# Fitting a nanobody to a LysR family regulator

Let's begin with the surface our binder covered: a mostly helical patch on a LysR family transcriptional regulator from Bacillota, where hydrophobic side chains lay beside a stretch rich in charged ones.

Here is the target: MKAGYSLWIKSDDGTKVFGQGPYRLLVLVDKLGSLNKAASEMGMAYSKALNILKNAERELKIELLEREIGGVKGGGSKLTQEAKDLMEKYERFRNDAAEEIERIYEKYFA

And here is the starting binder, a 113-residue nanobody: QVQLQESGGGLVQPGGSLRLSCAASGTIFILLDLGWYRQAPGKERELVASIGTLGIAKYAESVEGRFTISRDNVKNTLYLQMNSLKPEDTAMYYCRDWNNNSWGQGTQVTVSS

Folding the sequences together gives this model.
């Protein structure tokens, strides 16, 4: 048996800012080159995916996607360096948390 | 179901090299945050190297400069190139997928003269 949990970065007022969902969306944008394609891969509407990223940008005060000079439906999506830095920090945060939660779980339930 | 299968272990002399592979199936590989762990008899399992979705690698101090982790997103395979092997590198080596909390069964590396 293993510990189950959900991990999110929240603002001071308790609003979810960044977590596994937004993280996966950014991974897919990096690999697919398009927020629309990334949203489709996750089974969500484009408008929902955009709102998720815009909320994170507002709360973190960074830009996650580079501005694109493109026509309607012709524009691609590219991660900013700030997005890549955030993703790397989140990966380390999640991995370190998993190690500690596993250790604590074994202490009490092993 | 996520499946991870390690290979490439074996017996090697000090100073030698081995390349470990971990093939992943049952998941979207490009989303995985991946790593190699090792466990010697009677010791705690320890992280050897990790590689994130952006391809940035991290290493334990004991292996930095000697080991190289890499990923091939086309072949859905994680690698560990181990050079300048020492007897203290002897262990069972496991790959890990943090996204699904999945582990391989391990591959034995033995460094002895």
């Amino acid at each position: 048996m293993k510990a189950g949990y959900s991990l999110w970065i929240k603002s001071d007022d308790g609003t979810k800012v960044f977590g596994q969902g937004p993280y996966r969306l950014l991974v897919l944008v990096d690999k697919l080159g398009s927020l629309n394609k990334a949203a489709s891969e996750m089974g969500m509407a484009y408008s929902k995916a955009l709102n998720i990223l815009k909320n994170a940008e507002r709360e973190l005060k960074i830009e996650l996607l580079e501005r694109e000079i493109g026509g309607v439906k012709g524009g691609g999506s590219k991660l900013t360096q700030e997005a890549k830095d955030l993703m790397e920090k989140y990966e380390r945060f999640r991995n370190d948390a998993a190690e500690e939660i596993e250790r604590i779980y074994e202490k009490y339930f092993a | 179901q996520v499946q991870l299968q390690e290979s490439g272990g074996g017996l090697v002399q000090p100073g030698g090299s081995l390349r470990l592979s971990c093939a992943a199936s049952g998941t979207i590989f490009i989303l995985l945050d991946l790593g190699w762990y090792r466990q010697a008899p009677g010791k705690e399992r320890e992280l050897v190297a990790s590689i994130g979705t952006l391809g940035i690698a991290k290493y334990a101090e004991s292996v930095e400069g000697r080991f190289t982790i890499s990923r091939d997103n086309v072949k859905n395979t994680l690698y560990l190139q181990m050079n300048s092997l020492k007897p203290e590198d002897t262990a069972m080596y496991y790959c890990r997928d943090w996204n699904n909390n999945s582990w391989g069964q391990g591959t034995q590396v033995t460094v002895s003269s």

Every structure and binding outcome you'll meet came from computational prediction, and none was measured. Numbering runs sequentially along each chain, without an antibody scheme. Each mutant was built on, and compared with, the best design so far, which I'll call the baseline.

## 1. Positions 33 and 98

Within the binder, changing D to Q at position 33 and W to S at position 98 sharply decreased predicted affinity. In CDR1, D33 had formed a salt bridge with target R94 and a hydrogen bond with target N95, against which CDR3's W98 rested. The mutant could not be placed reliably, and either mutation could have been responsible.

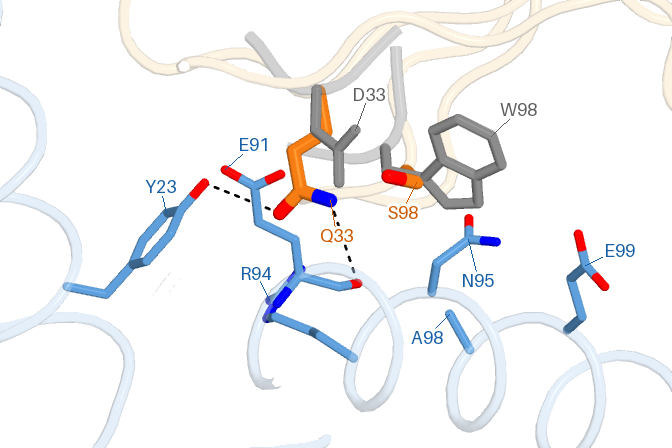
D to Q at position 33 and W to S at position 98 near target R94 and N95, with old side chains gray, new ones orange and target residues blue. Throughout, dashed lines are the polar contacts of just the one model drawn; the discussion ignores those that don't recur across predictions.

## 2. Position 58

K to R at position 58 rendered the binder more potent in predicted binding. This CDR2 residue kept its salt bridge to target E88 and now also lay against target R92. Arginines can stack despite their like charges, which may explain the gain. R58 entered the baseline.

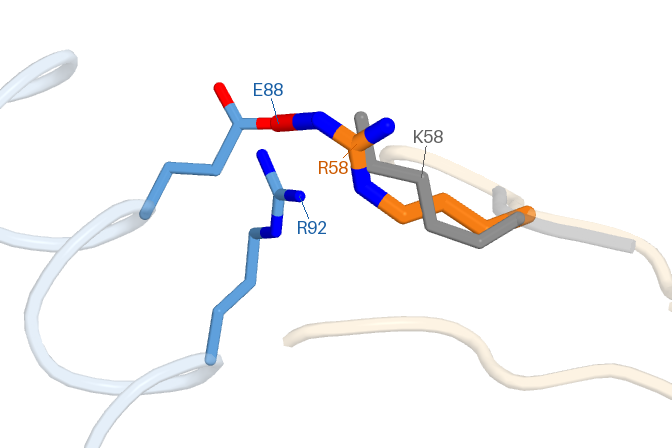
K to R at position 58, beside target E88 and R92.

## 3. Positions 53 and 58

With T to V at position 53 and R to H at position 58, modelled binding deteriorated badly. No dependable pose emerged. Valine lacks the hydroxyl of CDR2's T53, which had hydrogen-bonded to target Y23 and E91, while histidine seems a poor salt-bridge partner for target E88. We can't separate the two effects.

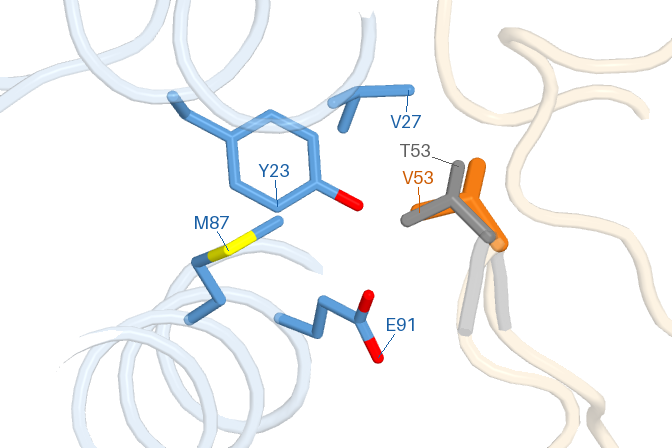
T to V at position 53, among target Y23, V27 and E91.

## 4. Position 31

Changing L to F at position 31 left predicted affinity about the same. The CDR1 leucine had touched target V27 and L28, and the larger ring also reached R24. Contacts shifted elsewhere too, with no clear net benefit, so the baseline kept leucine.

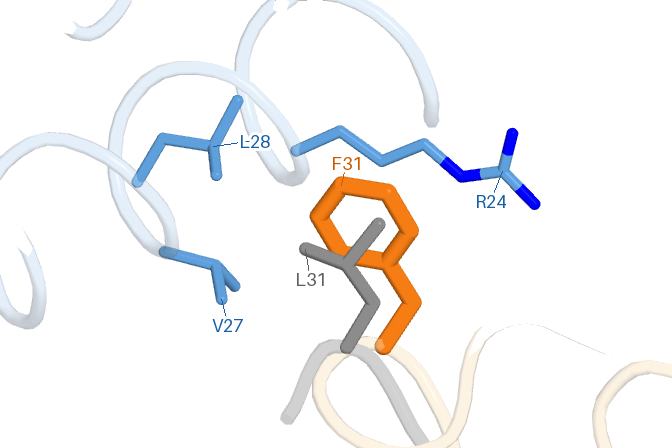
L to F at position 31, beside target R24, V27 and L28.

## 5. Positions 30 and 54

I to T at position 30 and L to V at position 54 made predicted binding far weaker. Binder I30 had leaned on target K31, and binder L54 on target K84 and M87. Both mutations trimmed hydrophobic surface, possibly explaining why no convincing complex formed.

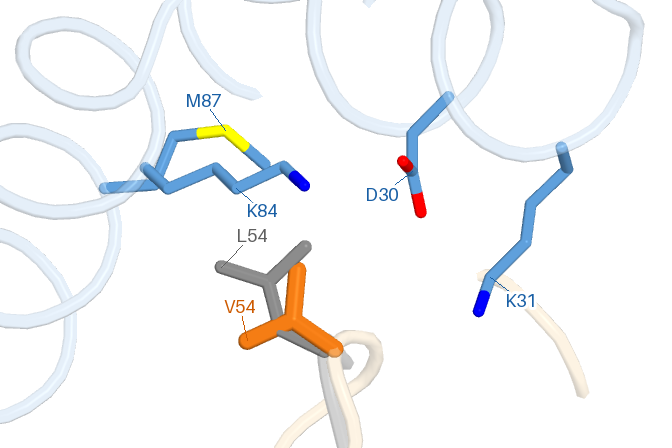
L to V at position 54, overlaid on the earlier pose near target K84 and M87.

## 6. Position 54

With only L to V at position 54, computed binding again fell steeply. This CDR2 mutation was therefore enough to lose a reliable pose. Valine is shorter and branches nearer the backbone, so it probably fitted target K84 and M87 poorly.

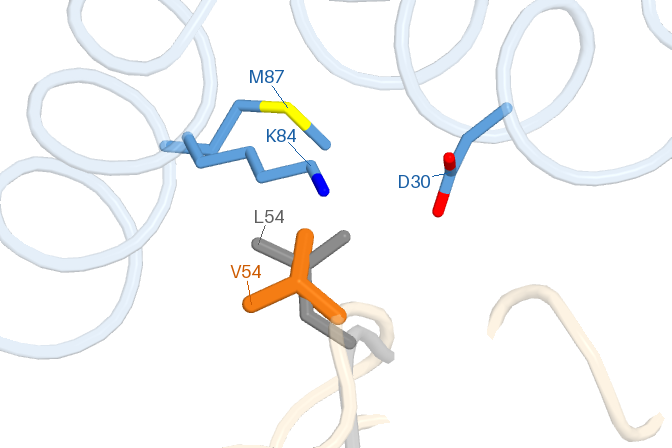
L to V at position 54, near target D30, K84 and M87.

## 7. Position 33

The change of D to I at position 33 decreased predicted affinity. Isoleucine still touched target E91 and removed the like-charge pairing there, but lost the links to target R94 and N95. A hydrophobic group apparently did not suit these polar surroundings.

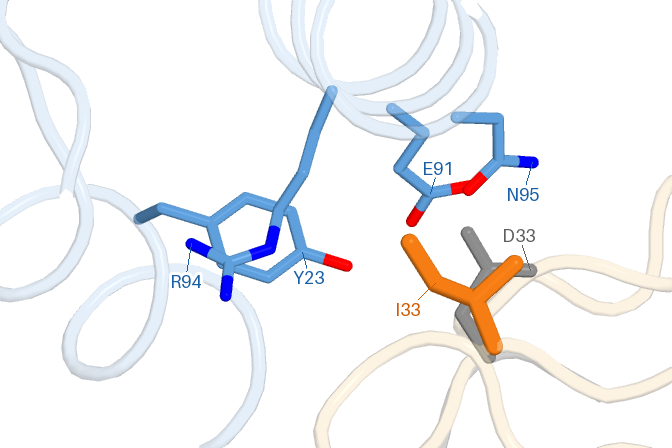
D to I at position 33, among target E91, R94 and N95.

## 8. Position 33

D to R at position 33 rendered the binder far less potent in the prediction. You might expect arginine to pair with target E91, but no trustworthy pose appeared. Its bulk, or repulsion from target R94, may have outweighed that attraction.

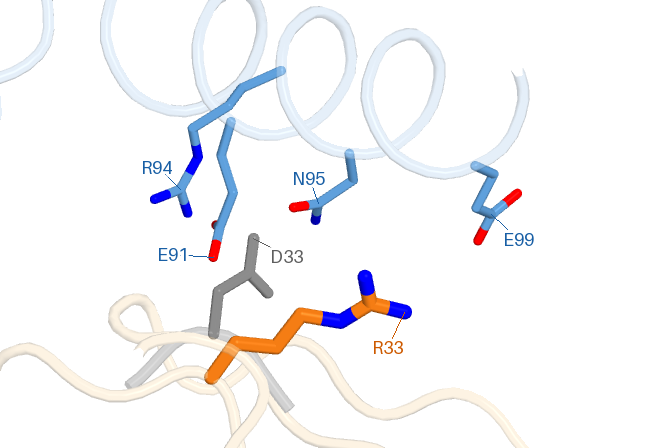
D to R at position 33, near target E91, R94 and N95.

## 9. Position 33

With D to G at position 33, modelled binding deteriorated against the baseline. Glycine kept none of aspartate's contacts, and a new contact between binder I30 and target L28 did not compensate. Having some polar side chain here seemed preferable to having none.

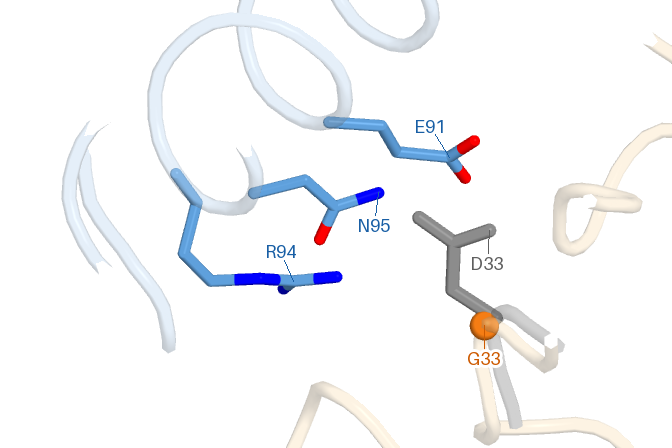
D to G at position 33, facing target E91, R94 and N95.

## 10. Positions 31 and 56

Changing L to Q at position 31 and I to E at position 56 greatly lowered predicted affinity. The pose became uncertain. Glutamine would bring polarity to target V27 and L28, and the CDR2 glutamate would face the like charge of target E88, where isoleucine had rested. Either could have hurt.

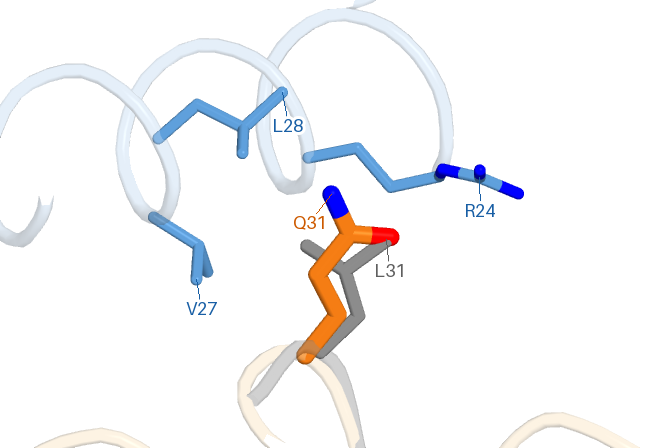
L to Q at position 31, overlaid on the earlier pose near target V27 and L28.

## 11. Position 53

T to W at position 53 made expected binding much weaker. Threonine had nestled against target V27 while hydrogen-bonding to target Y23, K31 and E91, partly through backbone atoms. Tryptophan was probably too large for that niche, although there was no reliable pose to inspect.

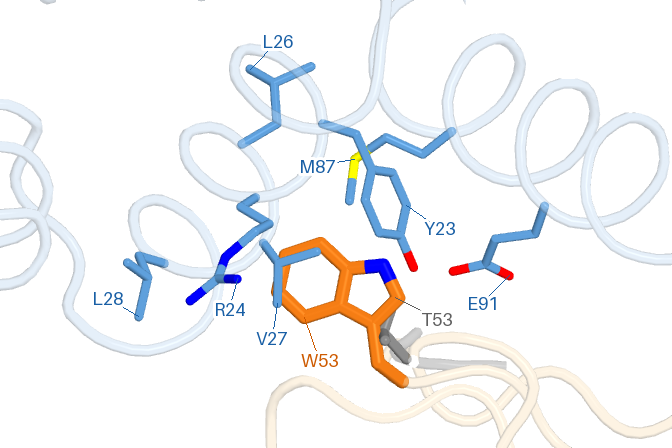
T to W at position 53, overlaid on the earlier pose among target Y23, V27 and E91.

## 12. Position 56

With I to T at position 56, predicted binding improved over the baseline. Isoleucine had merely pressed against target E88, whereas threonine hydrogen-bonded to it. A hydroxyl is a natural partner for a carboxylate, which likely explains the gain. T56 was carried forward alongside R58.

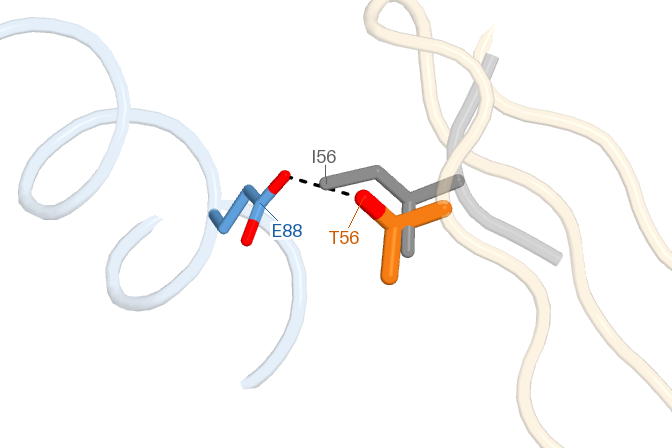
I to T at position 56, beside target E88.

## 13. Positions 52 and 54

Changing G to R at position 52 and L to I at position 54 severely reduced computed affinity. Binder G52 had only grazed target E91, while L54 lay against target K84, M87 and E88. Crowding by arginine or isoleucine's different branching could explain why no pose was convincing.

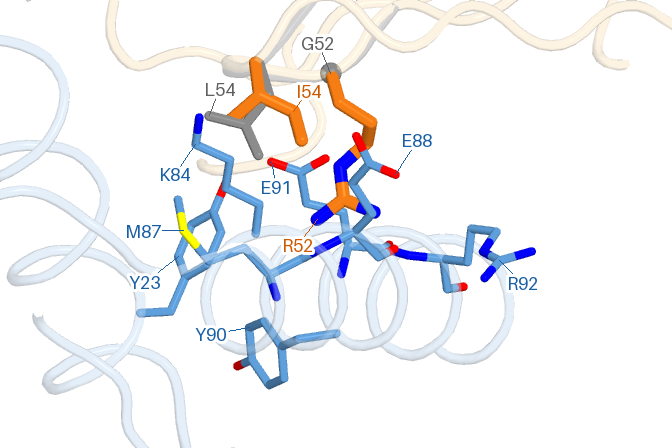
G to R at position 52 and L to I at position 54, overlaid on the earlier pose near target M87 and E91.

## 14. Position 99

N to L at position 99 rendered predicted binding neither clearly stronger nor weaker. The CDR3 asparagine had brushed target Q20, Y23, R24 and R94, and leucine settled against Q20. That contact apparently added little, and asparagine stayed.

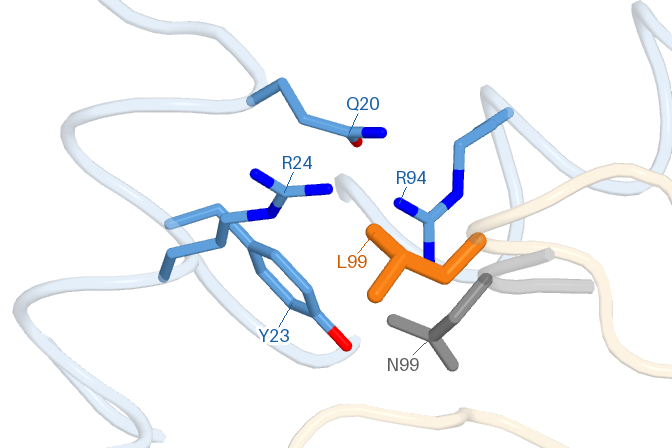
N to L at position 99, near target Q20, Y23, R24 and R94.

## 15. Positions 54 and 58

With L to M at position 54 and R to Y at position 58, modelled binding worsened greatly. The binder found no credible placement. Flexible methionine may have fitted target K84, M87 and E88 less well, or tyrosine may have failed to replace arginine against target R92.

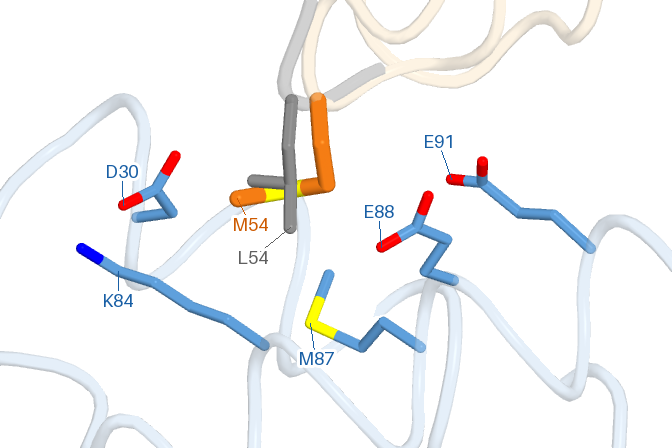
L to M at position 54, among target K84, M87 and E88.

## 16. Positions 53 and 56

Changing T to V at position 53 and T to I at position 56 cut predicted affinity drastically. Both threonines lost their hydroxyls, the partners of target E91 and E88 respectively, and the pose was unresolved. Isoleucine had been workable at 56 earlier, so I suspect position 53, though its valine was never tested alone.

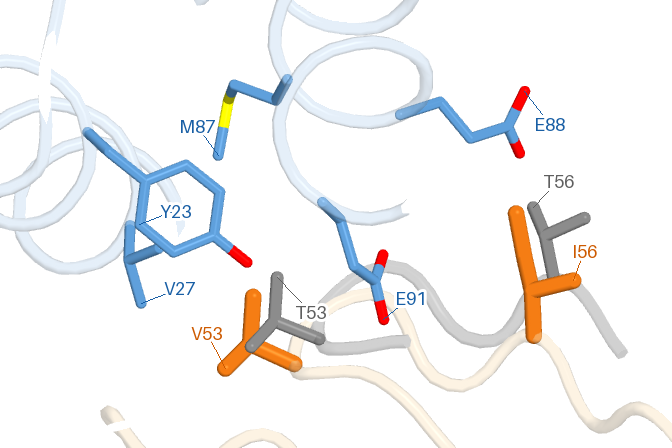
T to V at position 53 and T to I at position 56, near target E88 and E91.

## 17. Positions 31 and 58

L to F at position 31 and R to K at position 58 rendered the binder less potent in predicted binding. Phenylalanine again reached target R24, but lysine lost the packing against target R92 while staying near its positive charge. That fits the earlier preference for arginine, though other contacts also shifted.

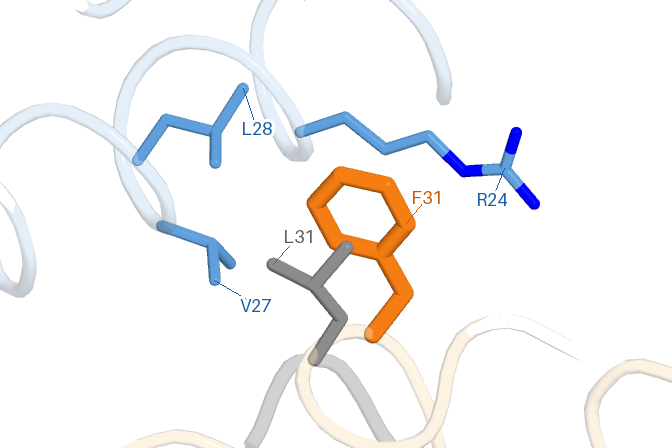
L to F at position 31, facing target R24, V27 and L28.

## 18. Position 101

With N to K at position 101, computed binding declined. Both versions of this CDR3 residue only skimmed target K2 and E102, so the contacts don't explain the loss.

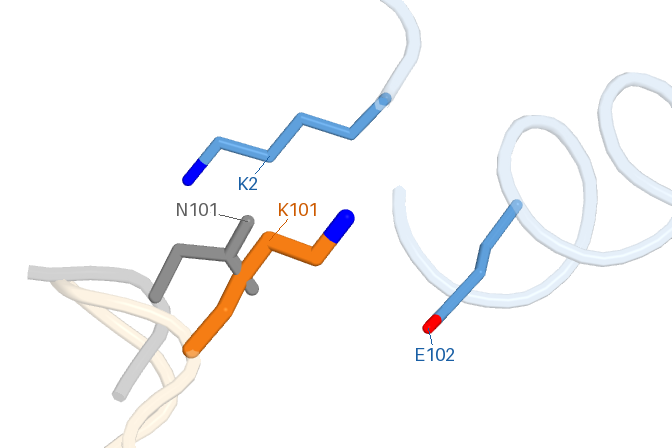
N to K at position 101, near target K2 and E102.

## 19. Positions 31 and 33

Changing L to F at position 31 and D to S at position 33 increased predicted affinity, and both were kept. Phenylalanine added target R24 to its contacts. Serine only lightly touched target E91, R94 and N95, giving up aspartate's salt bridge and hydrogen bond, but perhaps relieving repulsion from E91 while remaining polar.

Elsewhere, binder R96 and W98 gained polar links to target E99, and binder N100 to target K2, while binder I30 and Y37 lost packing. F31 alone had been neutral on an earlier baseline and S33 was never tried alone, so the credit belongs to the pair.

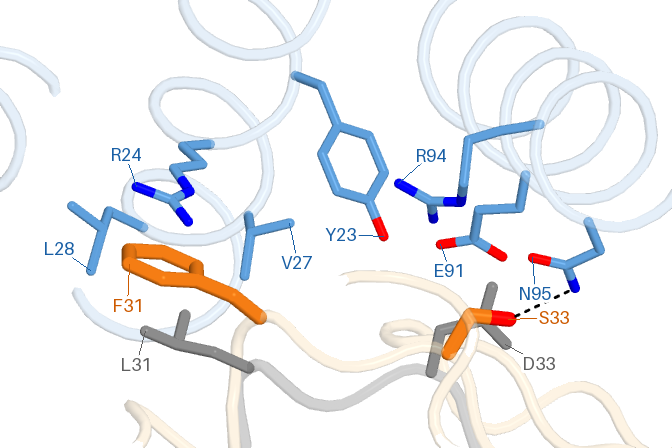
L to F at position 31 and D to S at position 33, near target R24, V27, E91 and R94.

## What this target wants

That mutant was the best overall, carrying F31, S33, T56 and R58. It was predicted to bind far better than the starting design, with moderate confidence in its interface.

Here is its sequence: QVQLQESGGGLVQPGGSLRLSCAASGTIFIFLSLGWYRQAPGKERELVASIGTLGTARYAESVEGRFTISRDNVKNTLYLQMNSLKPEDTAMYYCRDWNNNSWGQGTQVTVSS

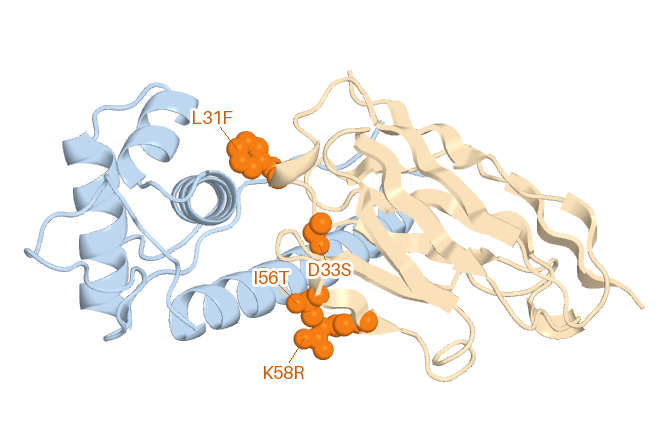
The final complex, with the target pale blue, the binder pale orange and side chains that differ from the start as orange spheres.

So what should you take away? In the binder's CDR2, the predictions favored a small hydroxyl side chain at 53 for target E91, leucine at 54 against target K84 and M87, a hydrogen-bond donor at 56 for target E88, and arginine at 58 against target R92. In CDR1, they favored a hydrophobic residue at 31 over target V27 and L28 and a small polar one at 33, best of all phenylalanine with serine. Binder Y37, R96 and W98 engaged target E99 in the final model, though none was tested alone.

The predictions argued against bulk at 53, against shortening the leucine at 54, and against a hydrophobic, long basic or absent side chain at 33. Above all, they favored preserving T53 and L54, since every mutant that altered either fared far worse.